The starting design is a 66-residue minibinder set against a fasciclin-like arabinogalactan protein from Wolffia australiana.

Target sequence: MASSRIYALLALLLLAEAAALHAKTTPNLVSILTRRKKYGTLLKLLKTTNLVTAVEDQLKNNPDGITLFAPTDAAFGKLPPGALANLTLAQATYILQLHALPEFYSFGNLRKVKKPIETFAEGSSLKVTLSRKKVFISSGPVTTPLKKSLYKKFPLSLFTIGDVLIPNVK

Starting binder sequence: QEMSAEDLEDAAEDAEDDIVAAAVAGGNLALLMLLFEDEPEEIAQQRIRQYMNQREYWSRWVNGEQ

Predicted complex (target, then binder):
């Protein structure tokens, strides 16, 4: 049988391999959204809030990965006129954080969720409901079906949605 | 321009979202009910309610953080 030194060396080698794999598979969120041409409003908000950096840090430094729900420009168009123009930076940051889960969820993973999932928006969770062929996510005031997956390779899961999530406060 | 079947489905999804947005802007309950008729009744009712009350929900959140 192997000695404790051999097991410790194997554990260090496995940790080094895991770290190298994470670096090799870090996806570029801005490139993915830019190619699709339907996420201009989201990209502007991500850049204005500097949340692109936070997403990249999560992808590089956290083995849990990240799940993002990307509203289309049409989804933002459903909001009241002038809705985004009056947001403070803190409000814009919070809204975007509501669209991000601190770990990787595939479509299949989400179909099995039983309890609300905490988001990066402190105090806000998303409820997952499975109905026939569709997965619905809910922030409370907003329930929307998941649309297509834009990216589905660990550590990033990126889904499109047709509605902007709104926090359930006050 | 030549469009693939996938491009046509994407364009149809975008058009449907635009129609929903127009129905919301006009407060057109009948159109919203038609657009969501294929969803389970409980979910369709919830989504119609969210669209009919969207301005109030947004305002409560924005002003409540003040």
């Amino acid at each position: 049988m192997a000695s404790s030194r051999i097991y410790a060396l194997l554990a260090l080698l496995l940790l080094a391999e895991a770290a190298a794999l994470h670096a090799k598979t870090t996806p570029n969120l801005v490139s993915i959204l830019t190619r699709r041409k339907k996420y201009g409003t989201l990209l502007k908000l991500l850049k204005t809030t500097n949340l692109v950096t936070a997403v990249e840090d999560q992808l590089k430094n956290n083995p849990d990965g990240i799940t993002l729900f990307a509203p289309t420009d049409a989804a933002f168009g459903k909001l009241p006129p002038g809705a985004l123009a009056n947001l403070t930076l803190a409000q814009a940051t919070y809204i975007l954080q509501l669209h991000a889960l601190p770990e990787f969820y595939s479509f299949g993973n989400l179909r099995k969720v039983k309890k609300p999932i905490e988001t990066f928006a402190e105090g806000s969770s998303l409820k997952v409901t499975l109905s026939r062929k569709k997965v619905f996510i809910s922030s409370g005031p907003v329930t929307t079906p998941l649309k297509k997956s834009l990216y589905k390779k660990f550590p990033l899961s990126l889904f499109t949605i047709g509605d902007v999530l709104i926090p359930n406060v006050k | 321009q030549e469009m693939s079947a996938e491009d046509l489905e994407d364009a149809a999804e975008d058009a449907e979202d635009d129609i929903v947005a127009a129905a919301v802007a006009g407060g057109n309950l009948a159109l919203l009910m038609l657009l969501f008729e294929d969803e389970p009744e409980e979910i369709a009712q919830q989504r119609i309610r969210q669209y009919m009350n969207q301005r109030e929900y947004w305002s409560r959140w924005v002003n409540g953080e003040q």

Binder helix 1 presents aspartates to the target's Lys38, Lys78, Lys147 and Lys148. Helix 3 runs past target Phe136, Thr143 and Asp163, then lays Trp58 and Trp61 on a largely nonpolar patch around target Leu87 and Ile95.

Every structure and verdict here comes from computer prediction, not from an assay. All substitutions are in the binder, and each mutant is compared with the parent sequence, the leading design at that point.

Problem: What does W61Q do near the end of helix 3?

Solution: It is predicted to impair binding. Trp61 covers target Leu87, Gln91, Ile95, Pro167 and Val169. Glutamine keeps only Val169 of these, adding a hydrogen bond to its backbone and a contact with Ile166. That probably cannot repay the lost nonpolar coverage.

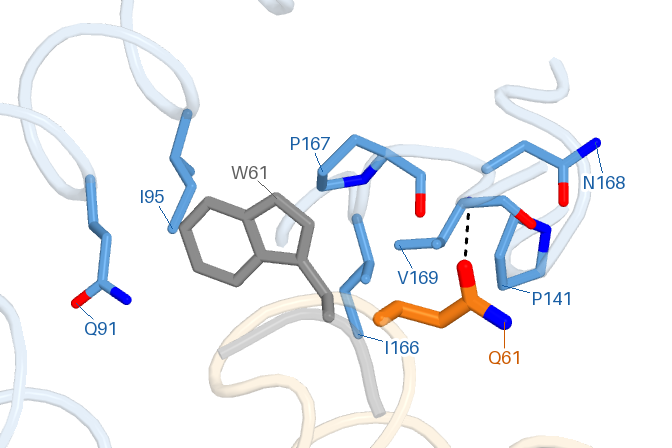
W61Q near target Ile95, Pro167 and Val169, with the old side chain gray, the new one orange and target residues blue. Dashes in these pictures mark polar contacts in a single prediction; the discussion ignores those that don't recur across predictions.

Problem: How does Y51H/G64D fare in helix 3?

Solution: It scores level with the parent sequence. His51 loses tyrosine's hydrogen bond to target Asp163, while Asp64 reaches target Val169, which glycine did not. The changes may offset each other, or neither may matter much.

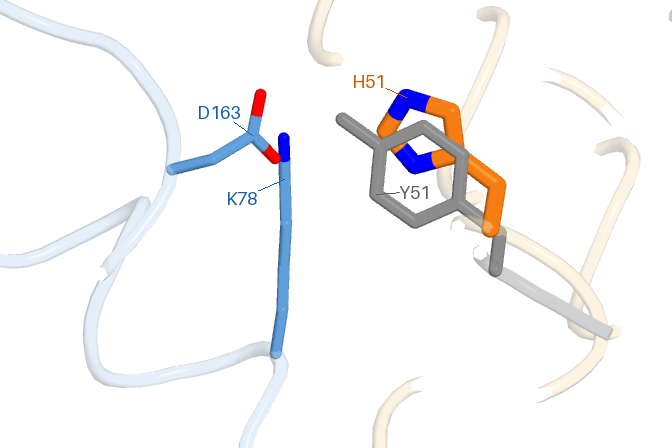
Y51H beside target Lys78 and Asp163.

Problem: What comes of enlarging a helix 3 ring with Y57W?

Solution: Predicted binding is essentially unchanged. Tryptophan keeps tyrosine's contact with target Pro141 and extends to Val169, but the added reach brings no evident benefit.

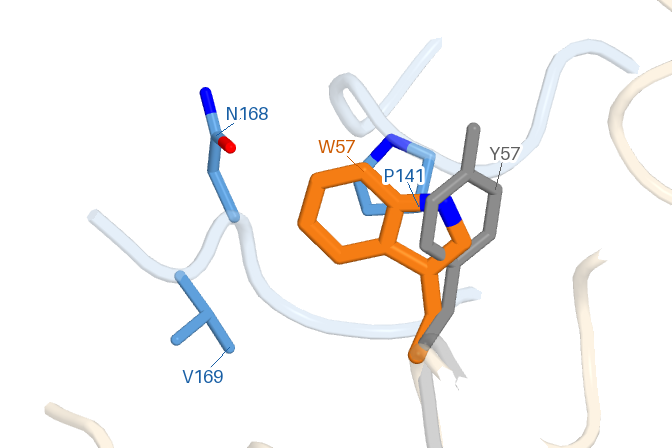
Y57W with target Pro141, Asn168 and Val169.

Problem: And removing that tyrosine's hydroxyl with Y57F?

Solution: The mutant ties with the parent sequence. Phenylalanine still rests against target Pro141, suggesting that the hydroxyl is dispensable.

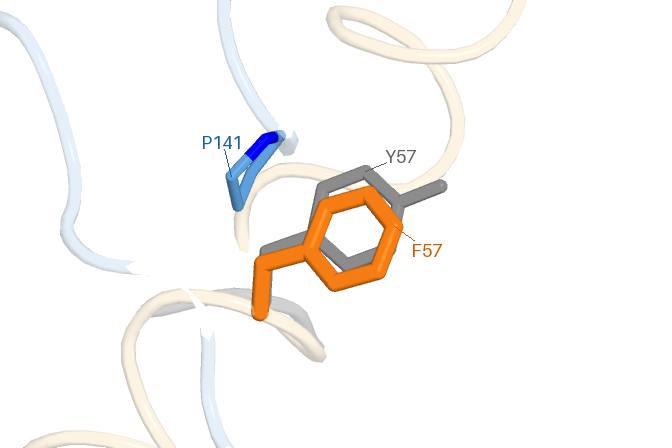
Y57F next to target Pro141.

Problem: How does A21E play out in helix 1?

Solution: It makes no clear difference in silico. Alanine touches target Lys78, and glutamate adds Gly77. Despite the opposite charges, no salt bridge with the lysine appears.

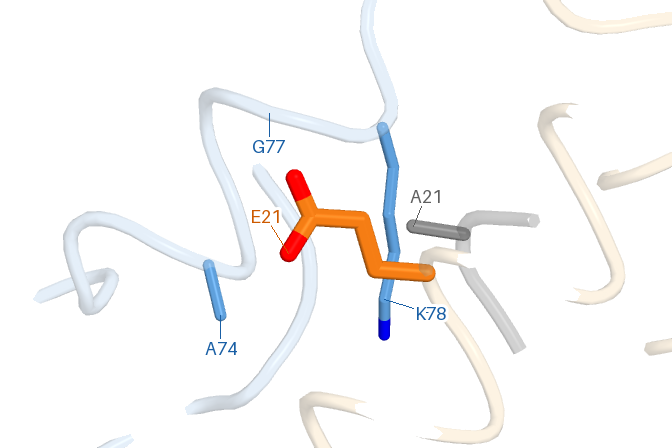
A21E facing target Ala74, Gly77 and Lys78.

Problem: What follows from Q54M, midway along helix 3?

Solution: The mutant outperforms in silico and becomes the parent sequence. Glutamine's hydrogen bond to the backbone of target Lys78 gives way to light methionine contacts with Lys78, Leu79, Pro80 and Ile166. Binder Asp17 also gains a hydrogen bond to target Thr72. A flexible, nonpolar side chain plausibly suits these greasy surroundings, though such faint contacts explain the gain only partly.

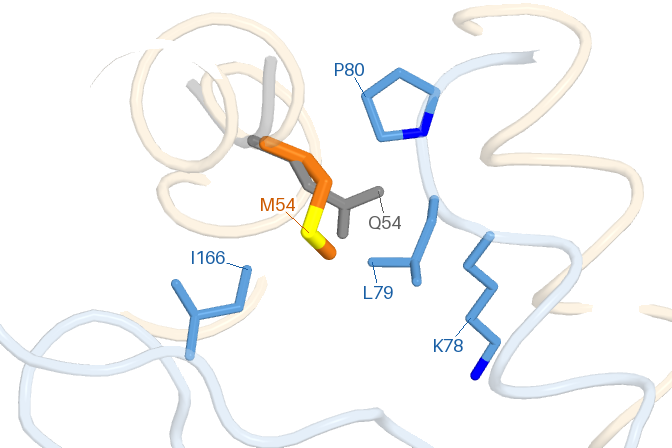
Q54M among target Lys78, Leu79, Pro80 and Ile166.

Problem: What happens when D14E lengthens a helix 1 acid?

Solution: Expected binding stays about the same. Aspartate forms a salt bridge with target Lys38, whereas glutamate only brushes it, so this particular bridge seems expendable.

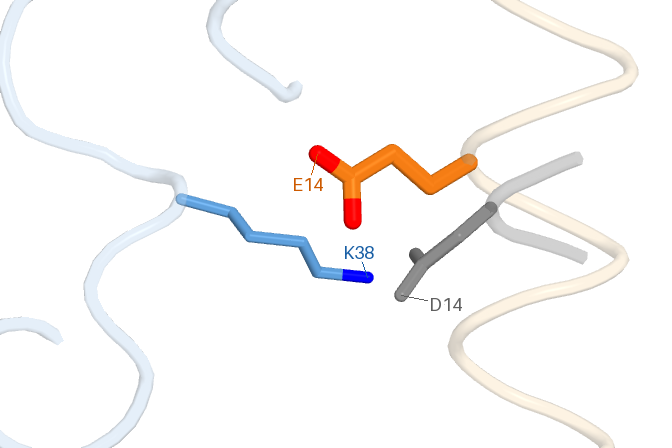
D14E opposite target Lys38.

Problem: What is the combined effect of E6M/R47F/M54E/R55M?

Solution: This mutant is far inferior by the score. It cannot be placed reliably on the target, so its contacts are unknown. The substitutions remove Glu6's salt bridge to target Lys148 and Arg47's to Asp163, put a charge near target Leu79, and replace the arginine lying against Pro80. Any of these could contribute.

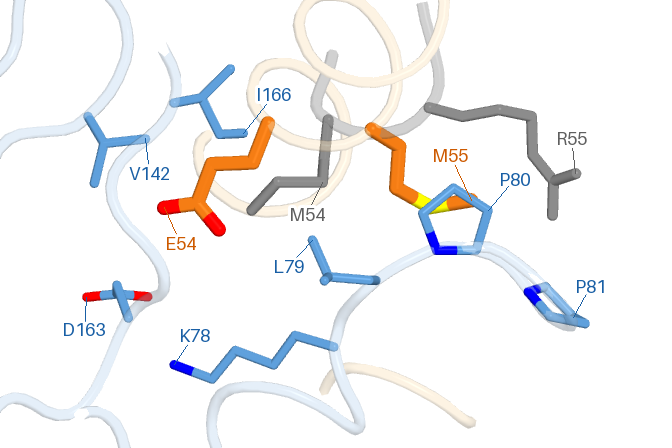
M54E and R55M in the region of target Leu79, Pro80 and Ile166.

Problem: Where does W58H/R60Q leave helix 3?

Solution: It is expected to be a much weaker binder. Trp58 nestles among target Leu79, Pro80, Ala83, Leu84, Leu87, Ile95 and Ile166. The smaller, more polar histidine retains only Pro80 and Ala83, with a hydrogen bond to the latter's backbone. Position 60 grazes target Val169 either way, so losing tryptophan is the likelier cause, although it is not tested alone.

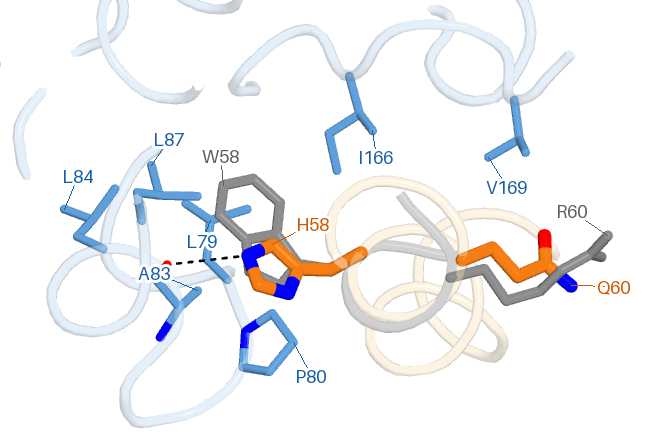
W58H and R60Q near target Pro80, Ala83, Leu87 and Val169.

Problem: How does A21I/V24M affect helix 1?

Solution: The pair is predicted to improve binding and is carried forward. Ile21 keeps alanine's contact with target Lys78, and Met24 settles against that lysine where valine only skimmed it. Binder Asp17 also leans on Lys78, while losing its hydrogen bond to target Thr72. Lysine's hydrocarbon stem may welcome the extra nonpolar cover, but the credit belongs to the pair.

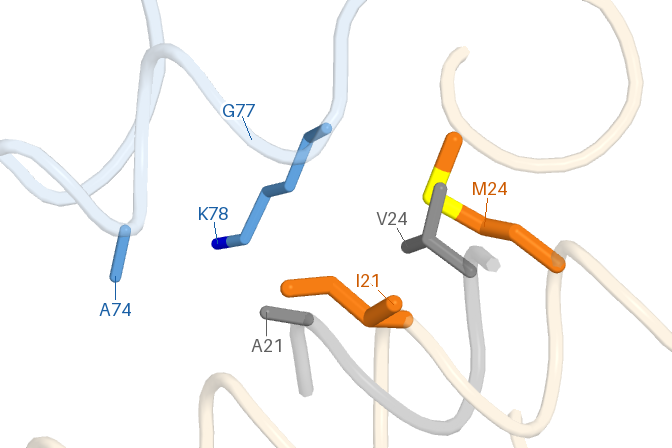
A21I and V24M around target Ala74, Gly77 and Lys78.

Problem: What about shortening two helix 1 side chains with E6D/V20A?

Solution: The prediction hardly moves. Asp6 gives up glutamate's salt bridges to target Arg36 and Lys148, and Ala20 has less contact with target Lys78 than valine did. Binder Tyr51 gains a hydrogen bond to Lys78, perhaps compensating.

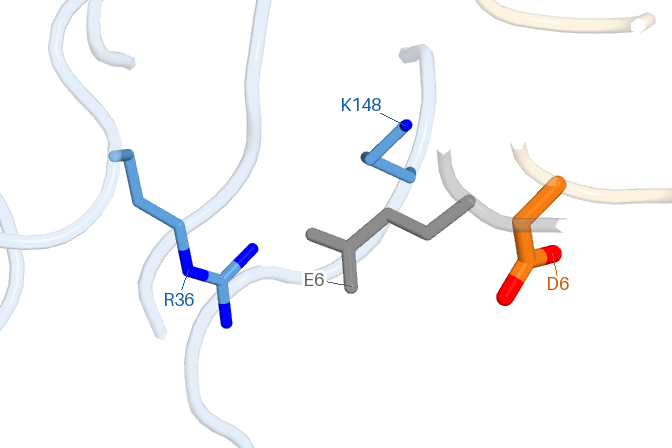
E6D with target Arg36 and Lys148.

Problem: How does E13Y/I43M, spanning helices 1 and 3, compare?

Solution: It performs much like the parent sequence in silico. Tyr13 lies against target Lys147 as glutamate did, and Met43 keeps target Phe136 while adding Thr143. Binder Arg47 loses its salt bridge to target Asp163, with no apparent net cost.

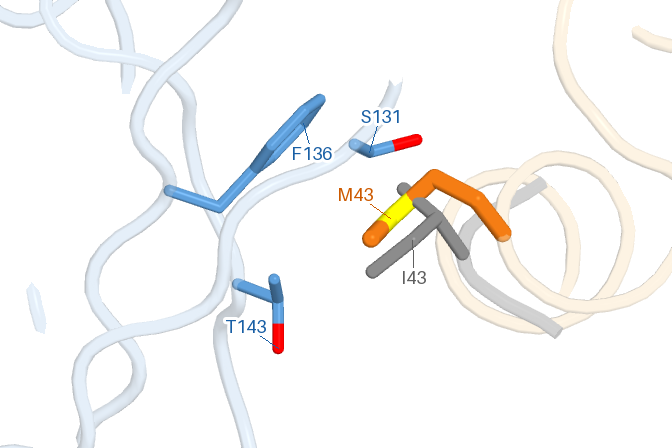
I43M near target Ser131, Phe136 and Thr143.

Problem: What results from D10E/E13D/R55P/Y57I?

Solution: This mutant scores above the parent sequence and replaces it. Glu10 preserves salt bridges to target Lys38 and Lys148, Asp13 stays against Lys147, and Pro55 meets Pro80 as arginine did. Ile57 keeps target Pro141 and adds Ile166, a reasonable nonpolar match. Such similar contacts do not settle why the group helps, and proline usually strains a helix.

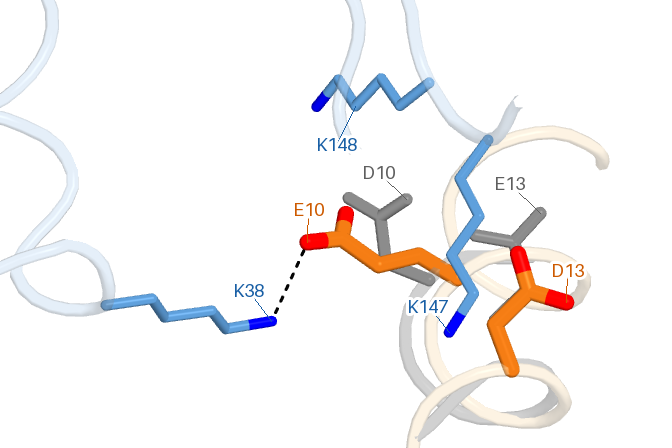
D10E and E13D by target Lys38, Lys147 and Lys148, with the old binder laid onto the new pose.

Problem: What does a positive charge from Q46R do in helix 3?

Solution: Predicted binding holds steady. Glutamine's hydrogen bond to target Thr143 is exchanged for glancing contacts with Gly140 and Thr143, suggesting that the bond is not essential.

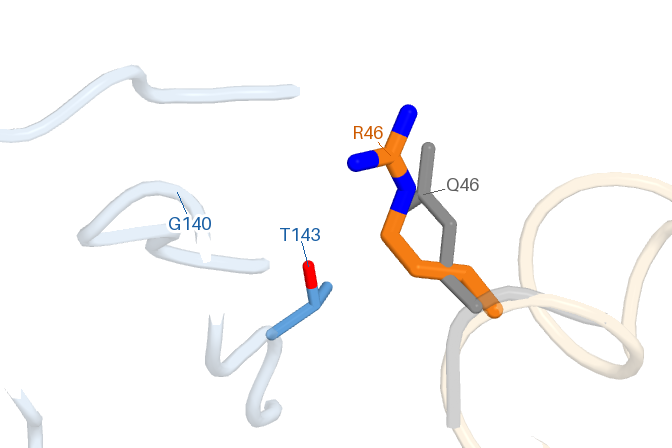
Q46R beside target Gly140 and Thr143.

Problem: How does M3L fare in the N-terminal loop?

Solution: The two sequences score alike. Neither methionine nor leucine engages the target consistently, and a new contact between binder Pro40 and target Ser131 brings no clear advantage.

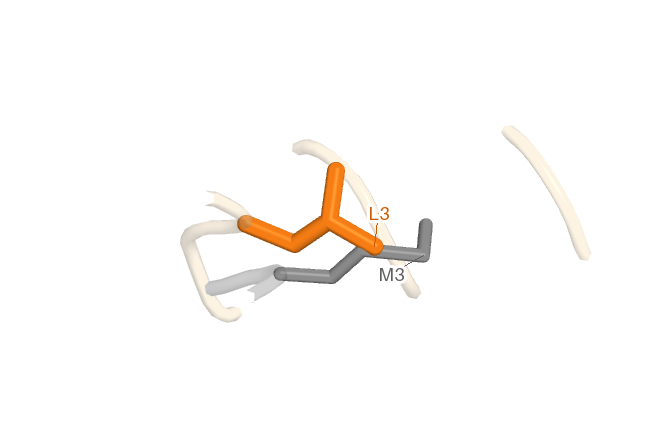
M3L, with no target residue close enough to draw.

Problem: What does D38F/P40S/P55V/Q66L do to the loops and helix 3?

Solution: The computed outcome is a draw. Binder Phe38 keeps aspartate's hydrogen bond to target Arg132, made through the binder's backbone, while Ser40 loosens proline's contact with that arginine. Val55 still meets target Pro80, and position 66 stays out of the interface.

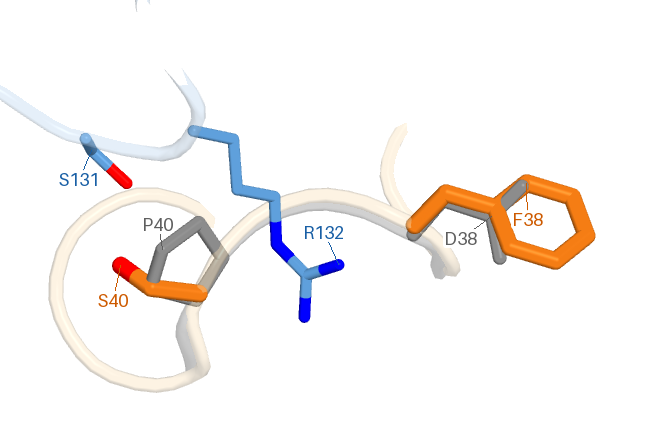
P40S and D38F near target Ser131 and Arg132.

The best design overall combines Q54M, A21I/V24M and D10E/E13D/R55P/Y57I. It scores far above the start, and its interface is predicted with confidence.

Final binder sequence: QEMSAEDLEEAADDAEDDIVIAAMAGGNLALLMLLFEDEPEEIAQQRIRQYMNMPEIWSRWVNGEQ

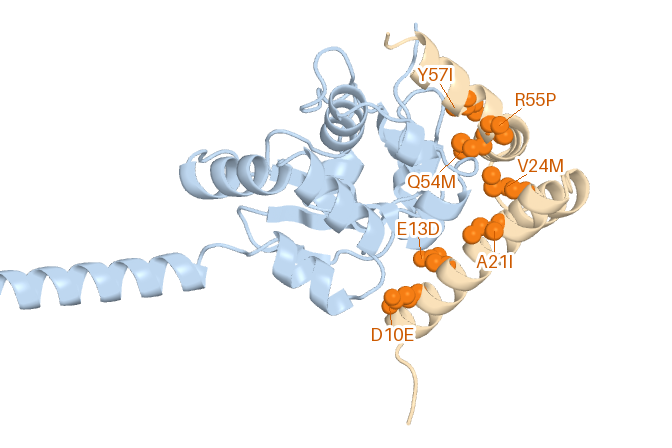
The whole final complex, target pale blue and binder pale orange, with side chains that differ from the start as orange spheres.

Above all, the predictions favor broad nonpolar coverage of the target's Leu79, Pro80, Leu87, Ile95 and Ile166. Binder Trp58 and Trp61 supply it, with methionine preferred to glutamine at 54. Position 57 accepts several rings or isoleucine against target Pro141, and proline or valine serves at 55.

On helix 1, they favor Ile21 and Met24 together along target Lys78. Acids at binder positions 10 and 17 pair with the target's lysines, although the salt bridges from 6 and 14 appear optional, as do the hydrogen bonds from 46 and 51 on helix 3.

The predictions argue against trading either tryptophan for a smaller polar residue, even one that gains a hydrogen bond. They also warn against stripping the charges at 6, 47 and 55 while adding one at 54.